The target was a TfoX N-terminal domain-containing protein from Catenulispora, possibly a single domain of it.

Target sequence (residues cited without a prefix): MSATQERFAELVARYLGVEGVTCPGTEPGARGFGRGGLKVNGKLFAMVSQDRLVLKLPSERVDQLSADGAGDRFDPRKNGVEMREWLVVDPDSDVDWERLAEEARVFVGAGGK

Starting antibody Fv (heavy chain H: and light chain L:, each numbered sequentially): VH: DVQLQESGPSLVKPSQTLSLTCSVTGDSITSLGWSWIRKFPGNRLEYMGYVYYNGRAYYNPSLKSRISITRDTSKNQYYLDLNSVTTEDTATYYCANNLLDYWGQGTLVTVSA VL: DIVLTQSPATLSVTPGNSVSLSCRASQSVYSALHWYQQKSHESPRLLIKYVSMLDSGIPSRFSGSGSGTDFTLSINSVETEDFGMYFCQQTTRKTTTFGGGTKLEIK

Co-folded model of the target and the binder:
């Protein structure tokens, strides 16, 4: 298991038993995008893709974090078509995975209001 | 139930190193991030830094040349060392988890000749 | 650093009345703004995270609002246990910062 997967597993442990949060491996039929990810009210907010943490955040927040060197906009097909509300976290950056993941959970959870 | 308790000297002389211990119960320090915060006379709070689950640390740039945050996983403790203290380092020191939703009770450290 | 300015510095209120506390940020903190209470001789206690989400066990008389640079903590029908210091905190940057606090005291 990669260092990223180990760190993500620790993050998942933070959310065990949290109301509205579904942890990886508990949903039948999950394939492709969002497989093995954290969901709040059925909506993906955190996952590992291509051995990087990927978080759903407001597009302006993703742009700020990218400009600060914390990561890049998510381009899952590596073809220049970026998902504006998804940040790929740089594993060498000093960003706090716990704080960013919680920010993502709140953003995604609030979207259903 | 996570509980945190600060311990260490209440009086330190100028130019010495302030060394504090945070003892954590109810969770392993290898599974989360752990922080130090201080509150100055006059109610100003300052975030000092944290140590990650893997032992890597982040420090507030205002303290970076003087601060070290380390851990001992066998004792479930993490530590603050602040070098070359002056009377301006007099404060109540708190340990807390990285999301700052669990705090120790705080320990007053006075820096005085 | 992102500066958080809280006003008023002191707010006197008769129990049963409602109050609002202000926190203004020097630049946008988006929704990464949190509120803490600290009573005398106690550690800080998280009240509200991400502007408006009450932490577990916090009474519903507390609420939060705002976005960007301008945020408000509201307390409906202040109770005697609510007196103390209130701090806002931002977590948009690696170095998190706190506001200078508002003291809520009995009128």
């Amino acid at each position: 298991m990669s260092a990223t997967q180990e760190r993500f597993a620790e993050l998942v442990a933070r959310y065990l038993g949290v109301e509205g949060v579904t942890c990886p491996g508990t949903e039948p039929g999950a394939r492709g995008f969002g497989r093995g990810g954290l969901k709040v009210n059925g909506k993906l907010f955190a996952m590992v893709s291509q051995d990087r943490l990927v978080l759903k955040l407001p597009s302006e927040r993703v742009d700020q974090l990218s400009a600060d060197g914390a990561g890049d906009r998510f381009d899952p097909r590596k073809n220049g078509v970026e998902m504006r509300e998804w940040l790929v976290v740089d594993p060498d950056s000093d960003v706090d995975w716990e704080r960013l993941a919680e920010e993502a959970r709140v953003f995604v959870g609030a979207g259903g209001k | 139930d996570v509980q945190l308790q600060e311990s260490g000297p209440s009086l330190v002389k100028p130019s010495q190193t302030l060394s504090l211990t945070c003892s954590v119960t109810g969770d392993s320090i290898t599974s989360l991030g752990w922080s130090w915060i201080r509150k100055f006379p006059g109610n100003r709070l300052e975030y000092m830094g944290y140590v990650y689950y893997n032992g890597r640390a982040y420090y507030n740039p205002s303290l970076k040349s003087r601060i070290s945050i380390t851990r001992d996983t066998s004792k479930n403790q993490y530590y603050l060392d602040l070098n070359s203290v002056t009377t301006e380092d007099t404060a109540t020191y708190y340990c807390a988890n990285n999301l700052l939703d669990y705090w120790g009770q705080g320990t007053l450290v006075t820096v005085s000749a | 650093d992102i500066v958080l300015t809280q006003s008023p510095a002191t707010l006197s209120v008769t129990p049963g009345n409602s109050v609002s506390l202000s926190c203004r940020a020097s630049q946008s903190v988006y929704s990464a703004l949190h509120w803490y209470q600290q009573k005398s001789h106690e550690s800080p206690r998280l009240l509200i995270k991400y502007v408006s989400m009450l932490d577990s066990g916090i009474p519903s008389r507390f609420s939060g609002s705002g976005s960007g640079t301008d945020f408000t903590l509201s307390i409906n029908s202040v109770e005697t246990e609510d007196f103390g210091m209130y701090f806002c905190q931002q977590t948009t940057r690696k170095t998190t910062t706190f506001g200078g606090g508002t003291k809520l005291e009995i009128k």

All structures and effects on binding described here came from computer prediction, not from experiments.

The first step was H:L99Y + L:Y50H. H:L99 in CDR-H3 rested against E98 and R99, while L:Y50 in CDR-L2 covered E102, E103 and V106 and hydrogen-bonded to the same helix's backbone. The variant's predicted interaction lost much strength against the starting sequence, the initial parent. No reliable placement emerged, perhaps because tyrosine crowded one site or histidine underfilled the other.

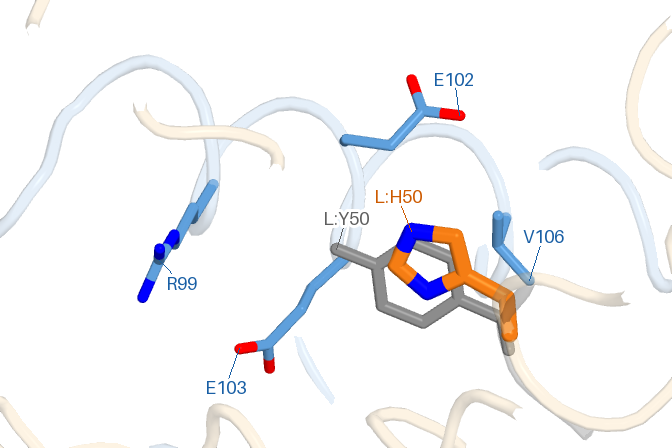
L:Y50H beside R99, E102, E103 and V106, with the old side chain gray, the new one orange and target residues blue. Only one of the repeated predictions is pictured each time, with dashes for its possible hydrogen bonds; a bond that most other predictions lack is treated as absent in the text.

Next came H:G33N + H:S35K in CDR-H1, where H:G33 made a backbone hydrogen bond to E98 and H:S35 grazed R99. The change was predicted to hurt binding badly. The complex could not be modelled with confidence. Both replacements needed more room, and lysine may have been repelled by R99.

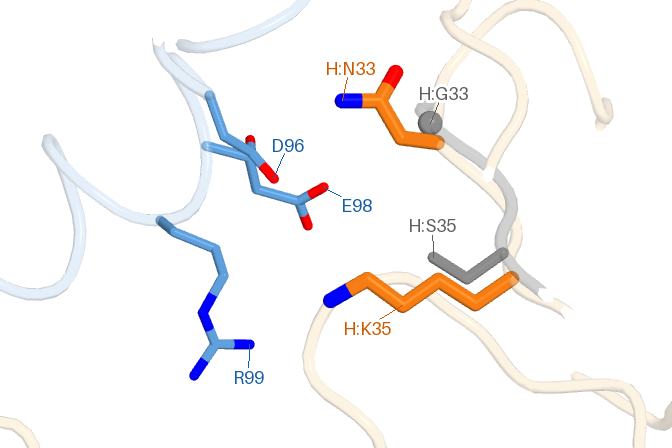
H:G33N + H:S35K near D96, E98 and R99.

H:S31L + H:Y58F altered residues that only brushed E10 and D94, respectively. The modelled grip stayed about as it was, and the parent sequence was kept. Leucine settled against E10 and phenylalanine made no lasting contact, suggesting tolerant positions or offsetting effects.

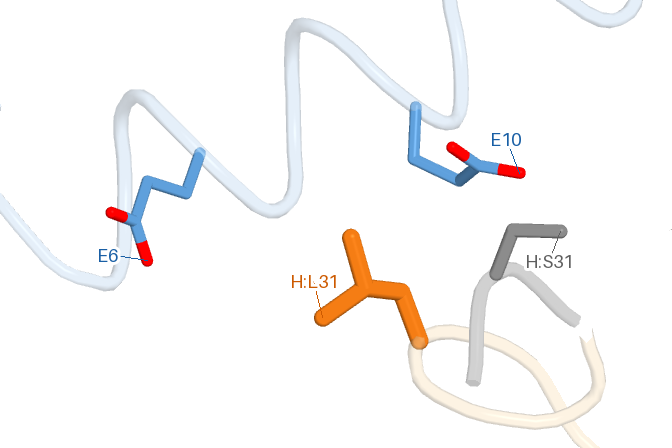
H:S31L near E6 and E10, with the old binder laid onto the new pose.

In CDR-H2, H:Y53D + H:R56L replaced a ring lying against R7 and an arginine salt-bridged to D94. The predicted verdict was a severely impaired binder, with no dependable pose. Aspartate might have paired with R7 but offered little packing surface, and leucine could not complement D94's charge.

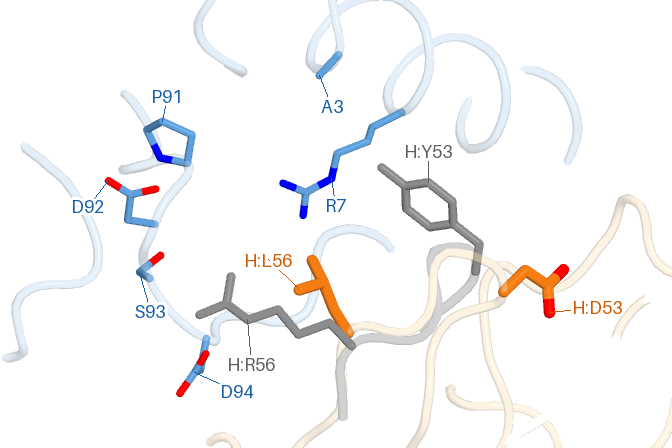
H:Y53D + H:R56L laid onto the parent's pose, near R7, S93 and D94.

H:L99K + L:A32N changed the leucine against E98 and R99 and a CDR-L1 alanine without steady target contact. The computed interaction was far weaker than the parent's, and its geometry was uncertain. Lysine beside R99 may have been unfavorable even with E98 nearby.

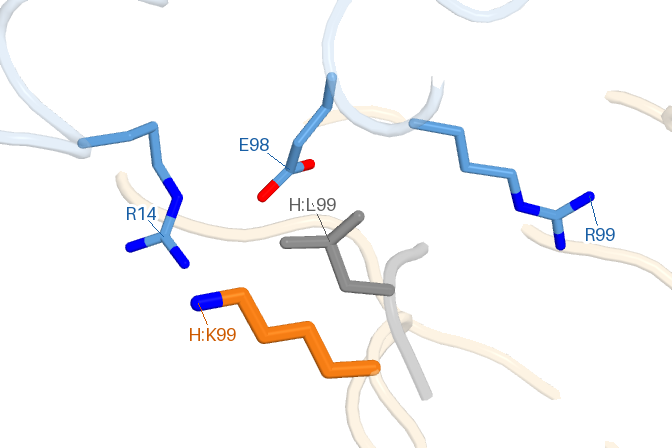
H:L99K near R14, E98 and R99.

H:D101E + L:Y50K combined a CDR-H3 position making no lasting contact with the tyrosine over E102, E103 and V106. This was predicted to hurt binding greatly, and no convincing complex formed. Although lysine matched the glutamates in charge, it probably lacked the broad face needed there.

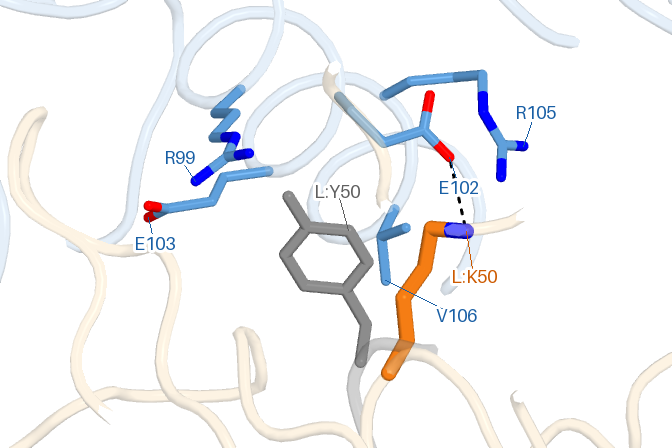
L:Y50K beside E102, E103, R105 and V106.

H:R56K + L:A32P revisited the arginine paired with D94 and the non-contacting alanine. The predicted grip tightened, and this became the parent sequence. Lysine only skimmed D94, but proline nestled against R61 and E103. L:S31 gained a hydrogen bond to E103, and the L:S28 backbone gained one to Q64. Proline may have set CDR-L1 in a favorable shape, though its effect was not isolated.

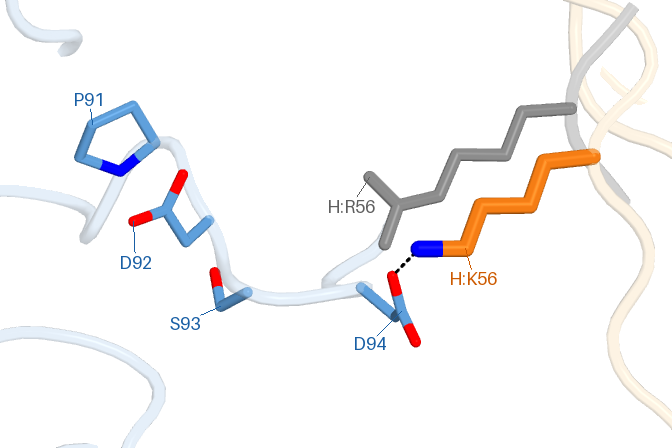
H:R56K near D92, S93 and D94.

H:Y52S + H:L99F replaced a CDR-H2 tyrosine lightly touching R7 and the stretch from D94 to W97, along with the leucine against E98 and R99. The prediction was an impaired binder. Serine made no steady contact, while phenylalanine lay against R14, E98 and E102. Despite new contacts with D96 and E98, H:D27 and H:S31 lost their bonds to R14, and L:K49 lost its salt bridge to E102. The bulkier ring may have shifted the fit.

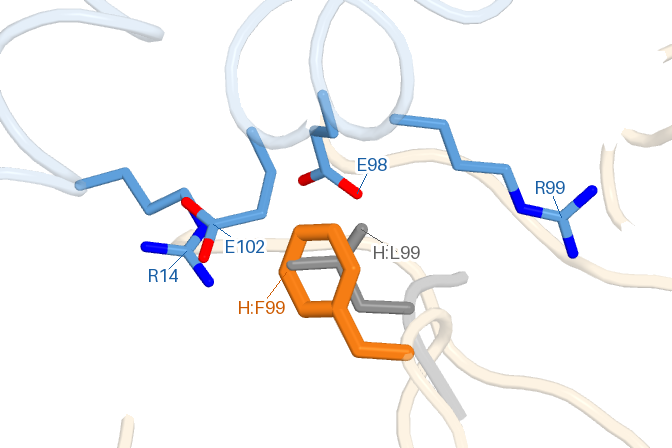
H:L99F among R14, E98, R99 and E102.

H:Y52H + H:Y53L + H:N98D altered that same tyrosine, its neighbor bonded to R7, and the CDR-H3 asparagine hydrogen-bonded to D96 and R99. The modelled interaction lost strength against the parent. Histidine bonded to the V95 backbone, but leucine left R7 and the bonds to R14 disappeared. Aspartate kept a backbone bond to R99 yet sat near D96 and E98, where it was probably repelled.

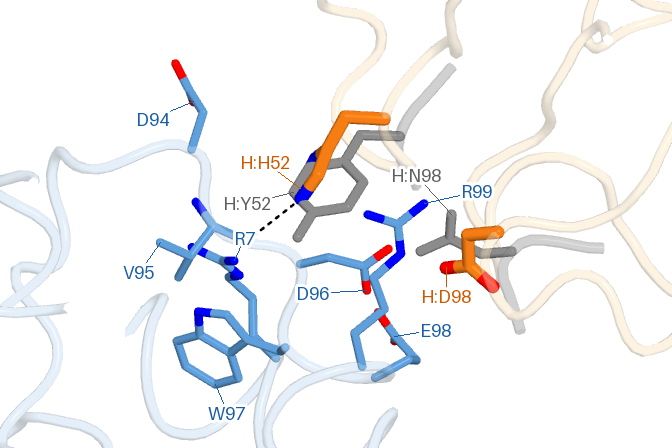
H:Y52H + H:N98D near R7, V95, D96, E98 and R99.

H:L99V + L:Y30T shortened the leucine at E98 and R99 and the CDR-L1 residue spanning E60, R61 and Q64. The change was predicted to hurt binding sharply. No trustworthy arrangement was found, possibly because the shorter, branched side chains could not reach their helices.

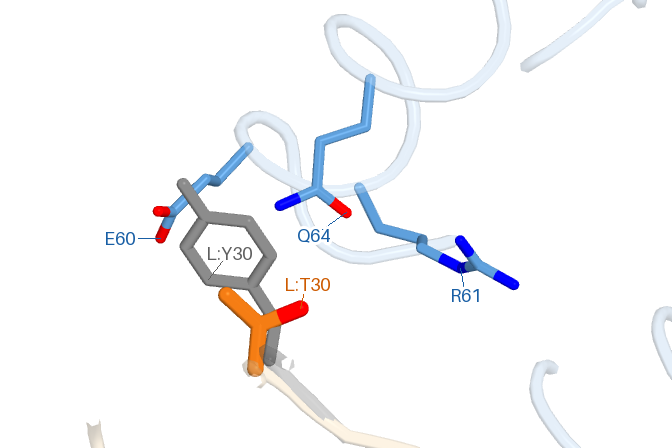
L:Y30T facing E60, R61 and Q64.

H:Y50H + H:Y52F + H:L99G changed two tyrosines loosely touching the D94 loop, plus the leucine against E98 and R99. The computed grip loosened drastically, leaving the binder's position unresolved. Glycine removed the leucine's packing surface, a plausible cause, though both tyrosine hydroxyls also went.

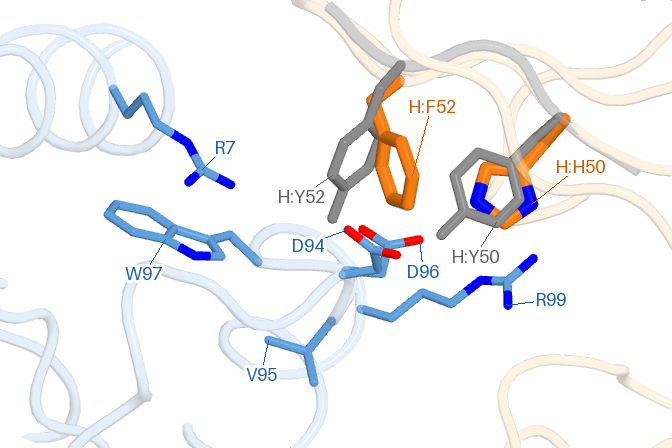
H:Y50H + H:Y52F laid onto the parent's pose, near R7, D94 and D96.

In H:Y50F + L:S31V, the original tyrosine grazed D94 and the serine hydrogen-bonded to E103. The predicted verdict was a greatly impaired binder, without a credible pose. Each substitution removed a hydroxyl, and valine would likely have left E103 facing a nonpolar group.

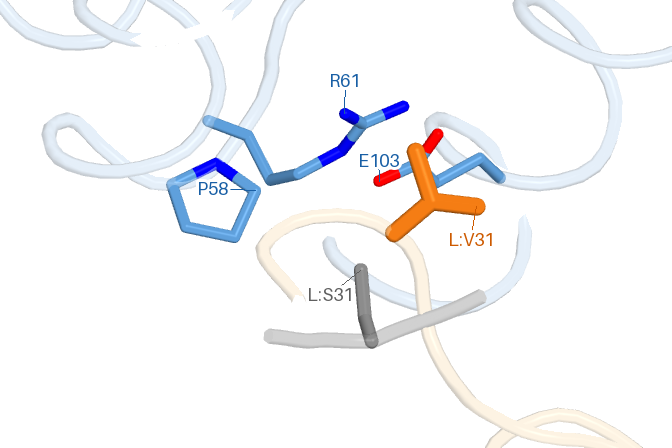
L:S31V laid onto the parent's pose, near P58, R61 and E103.

H:N98W + L:R93D replaced the asparagine bonded to D96 and R99 and a CDR-L3 arginine salt-bridged to D68. The predicted interaction fell far below the parent's and could not be placed reliably. Tryptophan may have been too large, and aspartate would have faced D68 with the same charge.

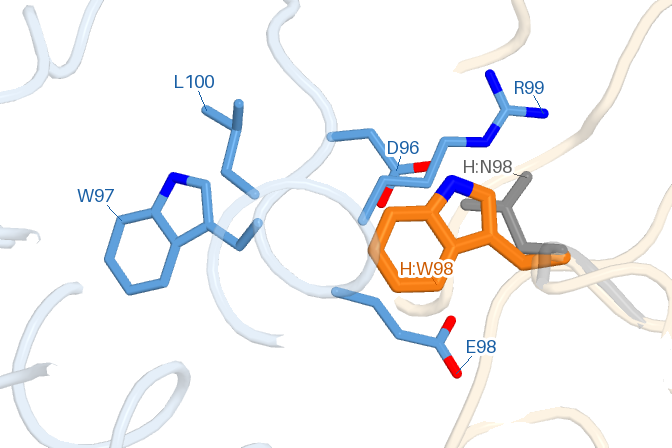
H:N98W laid onto the parent's pose, near D96, E98 and R99.

H:G33H + H:N98K + L:K49Y changed the glycine close to E98, the same asparagine, and a framework lysine paired with E102 but near R105. The change was expected to hurt binding heavily, and the model gave no firm docking. Crowding around E98 and R99, or removal of the salt bridge, could have been responsible.

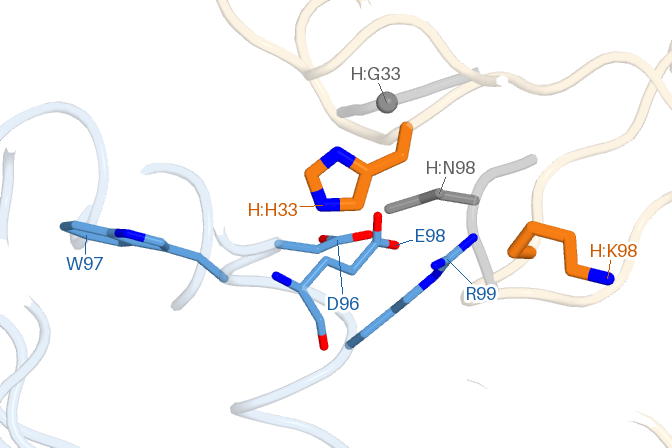
H:G33H + H:N98K laid onto the parent's pose, near D96, E98 and R99.

H:L32G + L:T91D altered a CDR-H1 leucine against R14 and E98 and a CDR-L3 threonine against R99. The modelled grip tightened, and the variant became the parent sequence. Aspartate kept the contact with R99 and added a salt bridge, while glycine made only faint contact. H:Y52 gained hydrogen bonds to R7 and E98, although H:N98 lost one to R99. Both charge pairing and extra room may have helped.

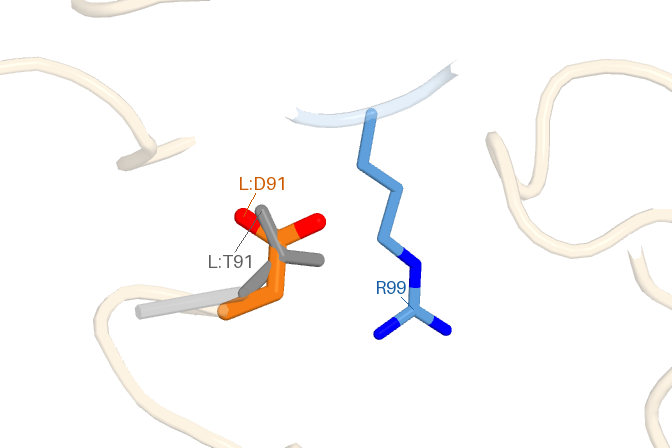
L:T91D beside R99.

L:R93T + L:K94R replaced the arginine paired with D68 and a lysine that merely brushed it. The prediction was a much impaired binder. Threonine made no steady contact, and the new arginine only grazed D94 and R99. The salt bridge from L:D91 to R99 and hydrogen bonds from H:Y52 and L:Y50 also vanished. Losing the D68 anchor probably unsettled the interface.

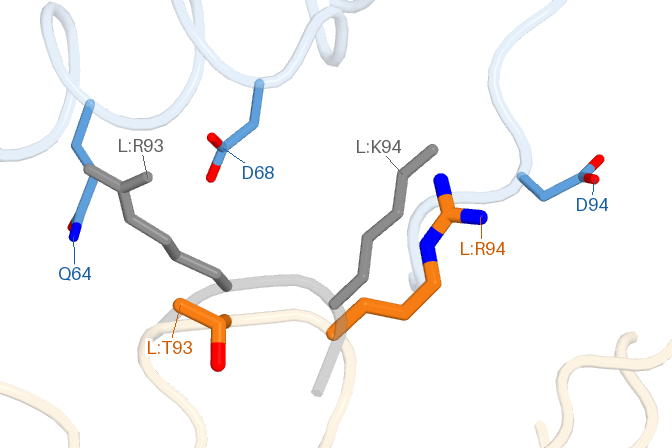
L:R93T + L:K94R near Q64, D68 and D94.

H:T30S + L:T92V + L:K94R changed a CDR-H1 threonine skimming E10, a CDR-L3 threonine touching Q64 and backbone-bonded to R61, and the lysine near D68. The predicted interaction gained strength over the parent, and all three substitutions were kept. Serine still skimmed E10, valine retained the backbone bond, and arginine formed a salt bridge with D94. H:Y50 bonded to D96, and H:N98 replaced H:Y52 in bonding to E98. The new salt bridge plausibly helped, and the recurrence of L:K94R here pointed to L:R93T as the previous step's likelier liability.

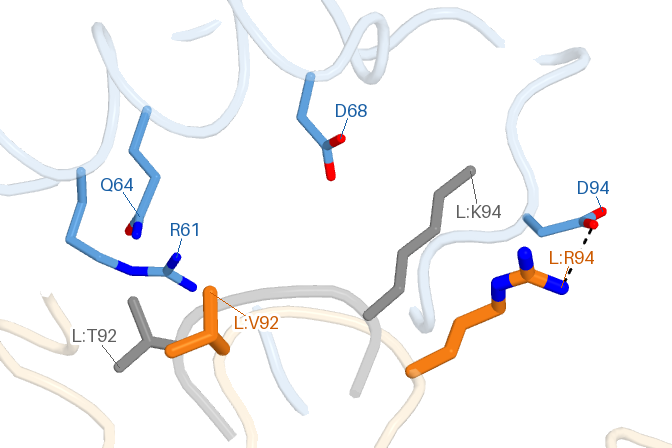
L:T92V + L:K94R near R61, Q64, D68 and D94.

The best design carried H:T30S + H:L32G + H:R56K + L:A32P + L:T91D + L:T92V + L:K94R. It was predicted to bind far better than the start, with a confidently modelled interface.

Final sequence: VH: DVQLQESGPSLVKPSQTLSLTCSVTGDSISSGGWSWIRKFPGNRLEYMGYVYYNGKAYYNPSLKSRISITRDTSKNQYYLDLNSVTTEDTATYYCANNLLDYWGQGTLVTVSA VL: DIVLTQSPATLSVTPGNSVSLSCRASQSVYSPLHWYQQKSHESPRLLIKYVSMLDSGIPSRFSGSGSGTDFTLSINSVETEDFGMYFCQQDVRRTTTFGGGTKLEIK

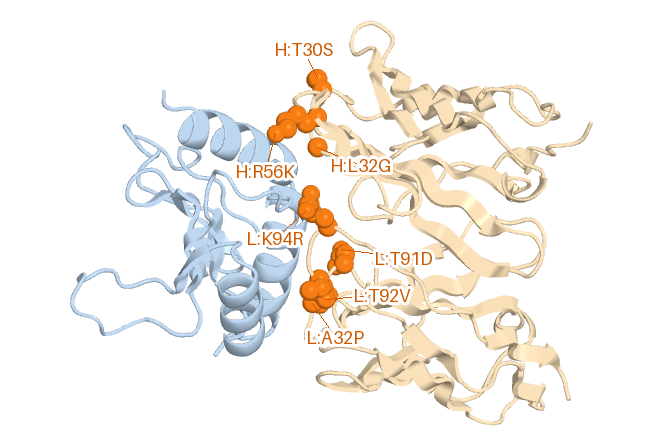
The whole final complex, with the target pale blue, the binder pale orange and side chains differing from the start as orange spheres.

The predictions favored a binder centered on the helix from E98 to V106, with leucine at H:99, a neutral hydrogen-bonding asparagine at H:98, tyrosine at L:50 and lysine at L:49 opposite E102. R99 suited polar partners, including H:Y47, L:T96 and an acid at L:91. On one flank, they favored tyrosine at L:30, serine at L:31 and proline at L:32 against R61, Q64 and E103, with arginines at L:93 and L:94 for D68 and D94. On the other, H:Y53 covered R7 and H:D27 and H:S31 held R14, while H:Y50 reached D96 in the central loop.

The predictions disfavored variants that enlarged H:G33, put charge or bulk at H:98, replaced H:L99, shed the contacting tyrosines or removed L:R93. Because substitutions always came in groups, these preferences for individual positions remained inferences.